# Mutating a minibinder against PilT

Target, the twitching motility protein PilT from Eubacteriales: MIKVVHGGKGVGKTRYLVDDAHSFLNDCKGEIVFIDTGNKLITGLKHQIRLVNVRDFPVDNLYSFYGFISGMIAANFDIVAVYVDRLDAVLEKDPDYKTFFDKVKLLSEQFNIRFMFSVSGNIKDIPDYVTSIKISPAVNL

Starting minibinder, 71 residues: MKGKKYQIQDTVYEFDNIEDFIYVVSVYNNVKDGKLTSEEAEAIAKKDVEEFVKNKPKKVTIDGVSVTRLN

Modelled complex:
């Protein structure tokens, strides 16, 4: 299963990912990994969820990020879900979301891993197998 | 579902299909309580969301979660 939530800055995408991860934590039999791409610490994430910040690693394109995720899975077969906040930050230089999702689909199917991503702004060329949810704030000031 | 907007608590959503709507409501419900599997939470939310979409009320509360139809 691959899902993406997208919307403008400050519309609660990170909060949605955290809430989804917490909701899943109660029924999963494995490890949940939350990948943060930003400079600020995520607050409110339960300690059972492994927080990974990719800022300190050479992860700045489709290939390097796919390899990073693959390496995490190879080192820990207990991973059942991977959440990625701000996928757009990793793919900024070459935003080929379709190719990235196609590669992640192979990992998801082979290892039975749930993937959920956030993207700032609109996202184009989303494959049909990816669930896409658009959000905005209740008061659009 | 295309072009329809739903406010769930303080966030506005646009869904491609009703299954995504059900899923999102189930997340809100399960975050609050944490007693249910994802499957159980979706099954409960499915009934209320389907009724909401069919009967088209302006606003409903689904297990403590506010859901409003905006258009």
């Amino acid at each position: 299963m691959i899902k993406v939530v997208h919307g403008g800055k400050g519309v609660g995408k990170t909060r949605y990912l955290v809430d989804d991860a917490h909701s899943f934590l109660n029924d999963c039999k494995g490890e949940i990994v939350f990948i943060d791409t930003g400079n600020k610490l995520i607050t409110g994430l339960k300690h059972q969820i492994r927080l990974v910040n990719v800022r300190d690693f050479p992860v700045d394109n489709l290939y390097s990020f796919y390899g990073f995720i693959s390496g995490m899975i190879a080192a820990n077969f207990d991973i059942v879900a991977v959440y990625v906040d701000r996928l757009d930050a990793v793919l900024e230089k070459d935003p080929d979301y379709k190719t990235f999702f196609d590669k992640v689909k192979l990992l998801s199917e082979q290892f039975n891993i749930r993937f959920m991503f956030s993207v700032s702004g609109n996202i184009k060329d989303i494959p049909d197998y990816v669930t896409s949810i658009k959000i905005s704030p209740a008061v659009n000031l | 579902m295309k072009g329809k907007k739903y406010q769930i608590q303080d966030t506005v959503y646009e869904f491609d299909n009703i299954e995504d709507f059900i899923y999102v409501v189930s997340v809100y419900n399960n975050v609050k309580d944490g007693k249910l599997t994802s499957e159980e939470a979706e099954a409960i939310a499915k009934k209320d969301v389907e009724e909401f979409v069919k009967n088209k009320p302006k606003k409903v509360t689904i297990d403590g979660v506010s859901v409003t139809r905006l258009n």

The site combines a PilT helix face, running from Arg15 to Asp27, with a strand from Thr131 to Ser136 and the loop beyond it. PilT's Lys3, Arg114 and Met116 lie on nearby strands. Below, residues belong to the binder unless marked as the target's.

All structures and binding effects here come from computer models, and none is measured. Each mutant is made from, and compared with, the best design so far, called the reference.

## 1. Glycine in place of Asn30

Asn30, in the first helix, hydrogen-bonds to target Ser23. Does glycine here reduce affinity?

Yes, predicted affinity falls sharply, and no reliable binding pose emerges. Losing those bonds, or loosening the helix, may be responsible.

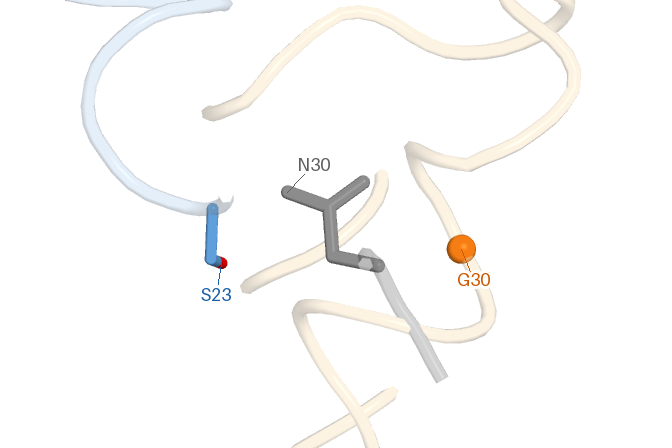
Glycine (orange) in place of Asn30 (gray), overlaid on the earlier pose beside target Ser23 (blue). The close-ups each come from a single predicted structure, whose polar contacts are dashed; only those that persist from model to model count as bonds in the text.

## 2. Tyrosine in place of Thr11, glutamate in place of Asn30

Thr11, in the second strand, rests against target Ile135, while Asn30 bonds to target Ser23. Is this mutant a better binder than the reference?

No, it is predicted to be poorer. Its placement is too uncertain to explain why, and neither mutation can be blamed alone.

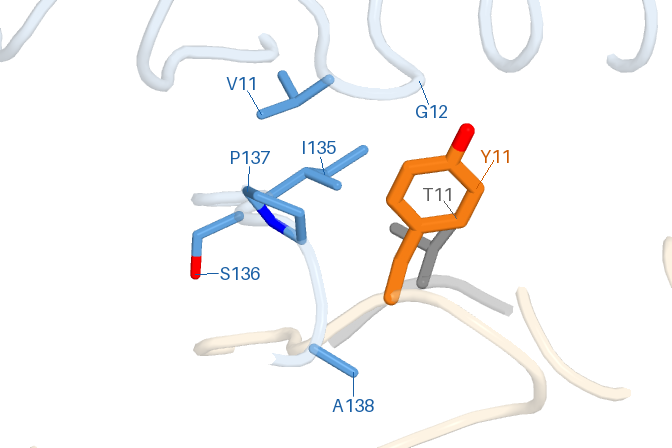
Tyrosine in place of Thr11, with target Gly12 and Ile135.

## 3. Proline in place of Gly34

The backbone of Gly34, in a loop, hydrogen-bonds to target Asn26. Is proline an upgrade or a downgrade?

Neither: the prediction is a sideways move, so the starting design stays. Proline makes no lasting contact, and Asn30 replaces Val31 in packing against target Ser23. The loop's hydrogen bond appears dispensable.

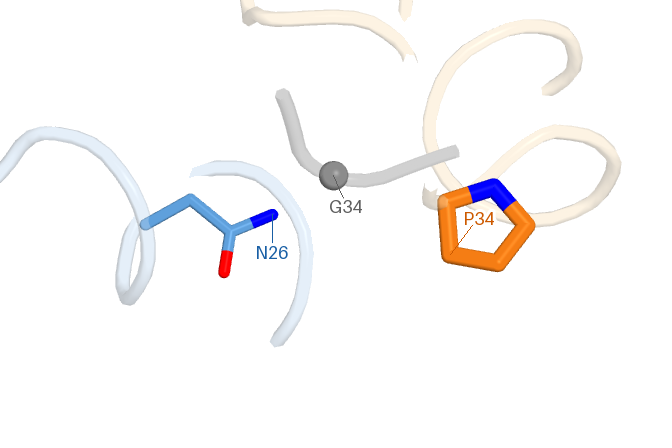
Proline in place of Gly34, with target Asn26.

## 4. Lysine in place of Thr11, proline in place of Gly34

Thr11 touches target Ile135, and Gly34 bonds to target Asn26. Does this pair of mutations reduce affinity?

No, predicted affinity rises, and both are kept. Lys11 reaches target Gly12 as well as Ile135, Pro34 holds no contact, and Gln7 eases off target Ala138. Since proline alone changes little, the longer lysine probably supplies the gain, at least alongside proline.

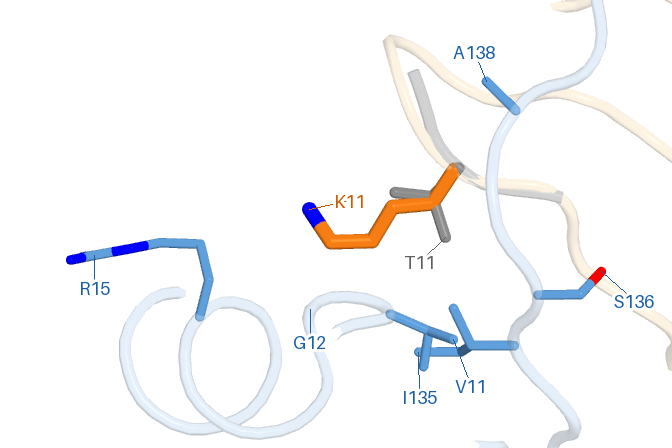
Lysine in place of Thr11, with target Gly12, Arg15 and Ile135.

## 5. Glycine in place of Asn30

Asn30 now lies against target Ser23 and bonds to target Asn26. Does the glycine version bind better than this reference?

Yes, it is the better binder in the models and becomes the reference. Gly30 bonds to target Asn26 through its backbone, Val27 gains a backbone bond to target Ser23, and Tyr23 reaches target Met116. Glycine may let the helix settle closer. The same mutation fares badly in the starting design, so its benefit apparently depends on Lys11, Pro34 or both.

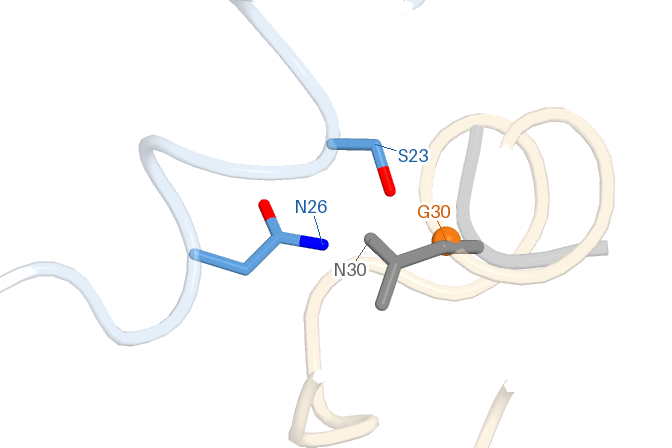
Glycine in place of Asn30, with target Ser23 and Asn26.

## 6. Asparagine in place of Gln7

Gln7, in the first strand, only grazes target Ala138 and Val139. Is the shorter amide an upgrade or a downgrade?

A predicted upgrade, and it is carried forward. Asn7 brushes target Leu141, and Tyr28 gains contact with target Asp19. These small shifts do not clearly explain the gain.

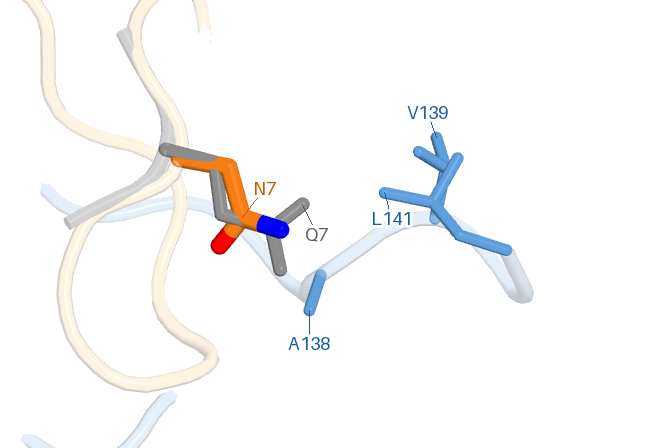
Asparagine in place of Gln7, with target Ala138, Val139 and Leu141.

## 7. Isoleucine in place of Thr68

Thr68, in the fourth strand, has no consistent contact with PilT. Does isoleucine reduce affinity?

No, computed affinity seems steady, probably because isoleucine also stays out of the interface. The reference keeps threonine.

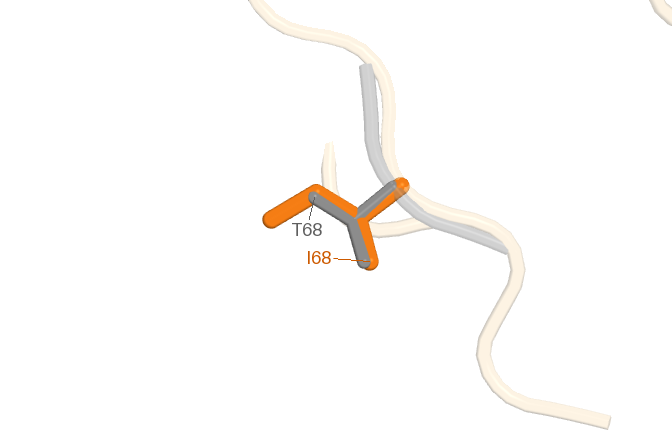
Isoleucine in place of Thr68, with no target residue close enough to draw.

## 8. Lysine in place of Val27, glycine in place of Pro34

Val27, in the first helix, sits against target Asp19 and Asp20 and bonds to target Ser23, while Pro34 skims target Asn26. Is this mutant the better binder?

No, it is modelled as poorer. Lys27 only brushes target Ser23, and Gly34 holds no contact. Asp16 gains bonds to target Ser132, but Lys11 and Tyr13 lose some packing. Lysine may fit badly despite the nearby acids, though its effect is not isolated.

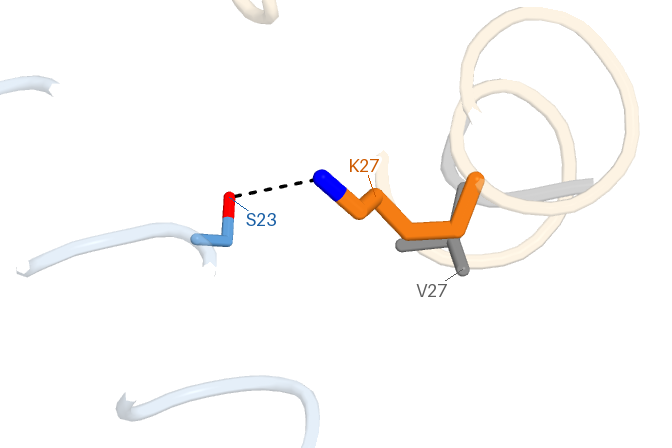
Lysine in place of Val27, with target Ser23 and the old binder overlaid on the new pose.

## 9. Glutamate in place of Asp10

Asp10, in a loop, lightly touches target Ala138. Is the longer acid an upgrade or a downgrade?

A predicted downgrade. Glutamate makes the same faint contact, so the interface offers no explanation.

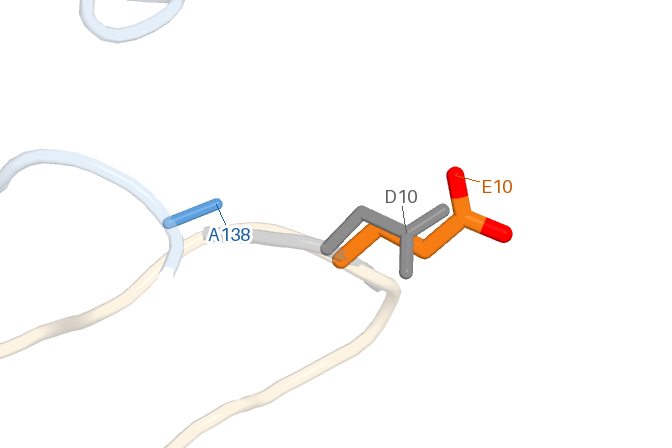
Glutamate in place of Asp10, with target Ala138.

## 10. Isoleucine in place of Tyr23

Tyr23, in the first helix, nestles against target Lys3, Asp20 and Met116 and hydrogen-bonds to target Asp20 and Arg114. Does isoleucine reduce affinity?

Yes, predicted affinity drops steeply. Only the contact with target Lys3 survives here, probably because isoleucine lacks both the ring's reach and the hydroxyl.

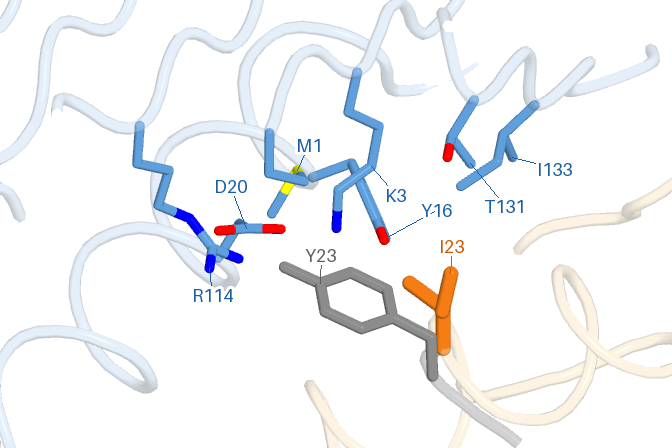
Isoleucine in place of Tyr23, with target Lys3, Asp20 and Arg114.

## 11. Leucine in place of Asn29, asparagine in place of Ser38

Asn29, in the first helix, makes no stable target contact. Ser38, in the second, hydrogen-bonds to target Asp27. Is this version a better binder?

Yes, it is predicted to be better, and both mutations join the reference. Asn38 keeps those bonds, packs against target Phe24 and Asp27, and bonds to the backbone of target Ser23. That wider reach may help, but so might helix stabilization by Leu29, which stays off the target.

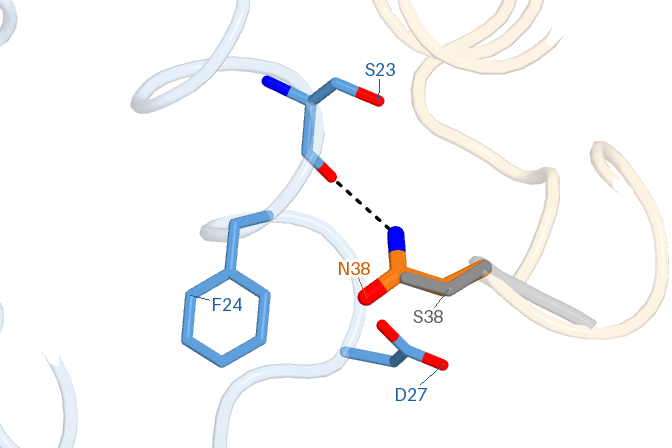
Asparagine in place of Ser38, with target Ser23, Phe24 and Asp27.

## 12. Phenylalanine in place of Tyr23, serine in place of Asn38

Tyr23 bonds to target Asp20 and Arg114, while Asn38 touches target Ser23, Phe24 and Asp27. Is this mutant an upgrade or a downgrade?

A large downgrade in the models. Phe23 packs against target Met1, Lys3 and Met116 but forms neither hydrogen bond, and Ser38 holds only target Asp27. The missing hydroxyl is a plausible cause, although both mutations may contribute.

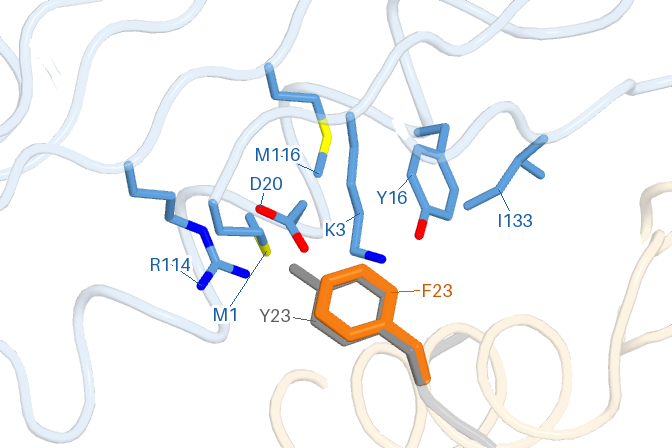
Phenylalanine in place of Tyr23, with target Lys3, Asp20, Arg114 and Met116.

## 13. Asparagine in place of Gly30

Gly30 makes a backbone bond to target Asn26. Does restoring asparagine reduce affinity?

Yes, computed affinity decreases. Asn30 keeps that bond and adds one to target Ser23, but Val27 and Leu36 lose their backbone bonds to PilT, and Tyr23 leaves target Met116. In this background, a side chain may prop the helices apart.

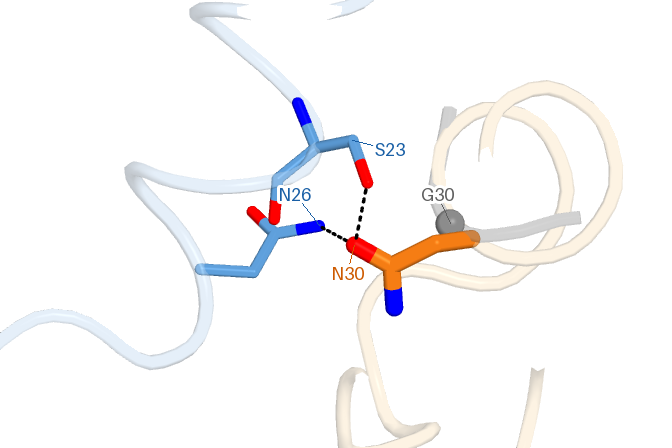
Asparagine in place of Gly30, with target Ser23 and Asn26.

## 14. Aspartate in place of Tyr23, threonine in place of Tyr28

Tyr23 bridges target Asp20 and Arg114, while Tyr28, on the same helix, grazes target Tyr16 and Asp19. Does this mutant bind better than the reference?

No, it is predicted to be far poorer, with no dependable pose. A short acid facing target Asp20 could lose packing and add repulsion, but the two mutations cannot be separated.

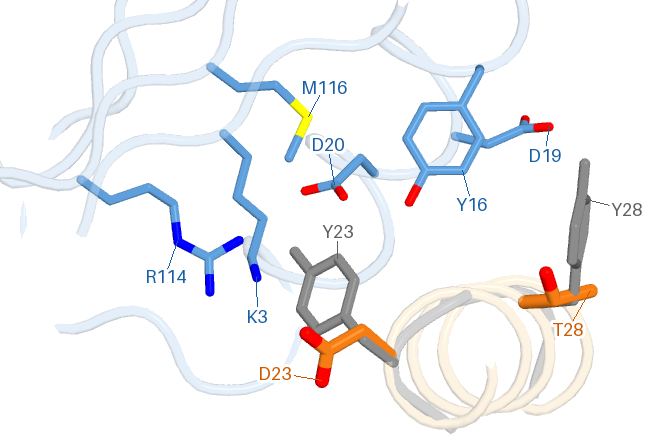
Aspartate in place of Tyr23 and threonine in place of Tyr28, overlaid on the earlier pose with target Tyr16, Asp19, Asp20 and Arg114.

## 15. Arginine in place of Asp20, isoleucine in place of Val27

The binder's own Asp20, in the first helix, skims target Thr131 and Ser132. Val27 meets target Asp19, Asp20 and Ser23. Is this an upgrade or a downgrade?

A predicted downgrade. Arg20 engages target Thr131 and Ser132, but Ile27 presses on target Ser23 without the backbone bond, and Tyr23 shifts from target Met116 to Ile133. Extra bulk at either position may displace the helix.

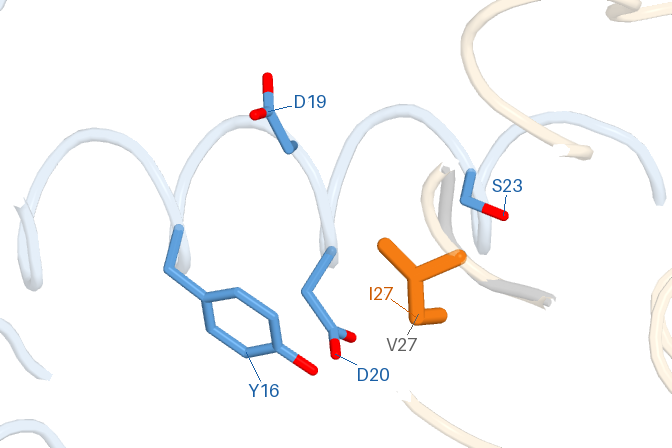
Isoleucine in place of Val27, with target Asp19, Asp20 and Ser23.

## 16. Arginine in place of Gly30, glycine in place of Pro34

Gly30 bonds to target Asn26, which Pro34 lightly touches. Do these mutations reduce affinity?

Yes, expected affinity falls greatly. Arg30 leans on target Ser23, Gly34 stays marginal, and positions 27, 30 and 36 lose backbone bonds to PilT. New polar contacts from binder Asp16 and Asp20 apparently fail to compensate. Crowding and a looser loop could both contribute.

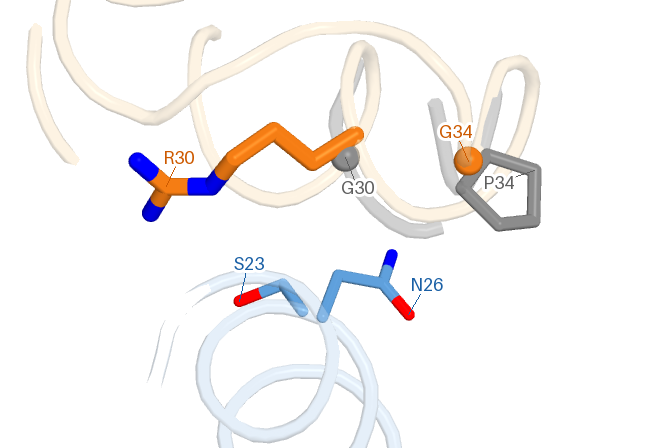
Arginine in place of Gly30 and glycine in place of Pro34, with target Ser23 and Asn26.

## 17. Threonine in place of Asp20, leucine in place of Asn38

Binder Asp20 grazes target Thr131 and Ser132, while Asn38 bonds to target Ser23 and Asp27. Is this mutant a better binder?

No, the two are predicted to be on par, and the reference stands. Leu38 loses the hydrogen bonds, but Thr20 meets target Thr131, Tyr23 meets target Ile133, and Val27 meets target Tyr16. This new packing may offset the loss.

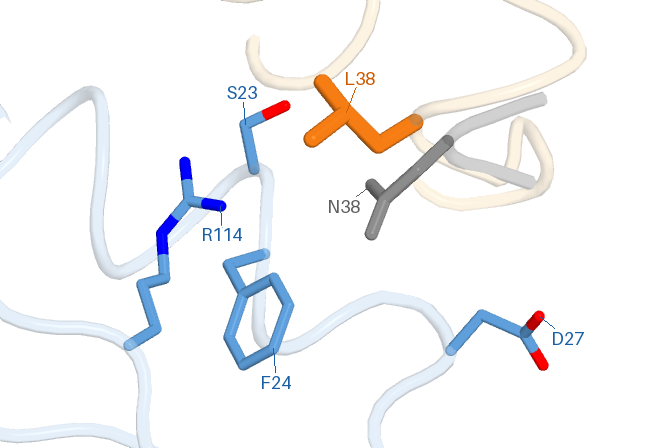
Leucine in place of Asn38, with target Ser23, Phe24, Asp27 and Arg114.

## What PilT wants from a binder

The best design overall: MKGKKYNIQDKVYEFDNIEDFIYVVSVYLGVKDPKLTNEEAEAIAKKDVEEFVKNKPKKVTIDGVSVTRLN

It carries Asn7, Lys11, Leu29, Gly30, Pro34 and Asn38, and is predicted to bind far better than the start, with a confidently modelled interface.

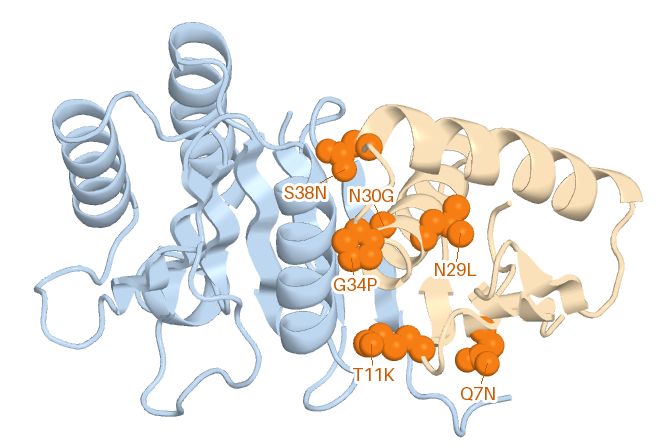
The final complex, with the target pale blue, the binder pale orange and the changed side chains as orange spheres.

The predictions favor a binder that grips both the strand and the helix of the site. Val12 and Glu14 pair backbone to backbone with target Ser136 and Lys134. Beside them, a long Lys11 reaches target Gly12, Arg15 and Ile135, while aromatic Tyr13 and hydrophobic Val24 cover target Tyr16 and Ile133.

On the first helix, they favor tyrosine at 23, with its ring packed and its hydroxyl bonded to target Asp20 and Arg114, and compact valine at 27. Glycine suits position 30 once Lys11 and Pro34 are present, seemingly allowing backbone bonds to target Ser23 and Asn26. Asparagine at 38 fits target Phe24 and Asp27, though it does not appear essential.

The models argue against replacing Tyr23, lengthening Asp10, or adding bulk at 27 or 30 in this final arrangement, although the evidence at 27 comes only from double mutants.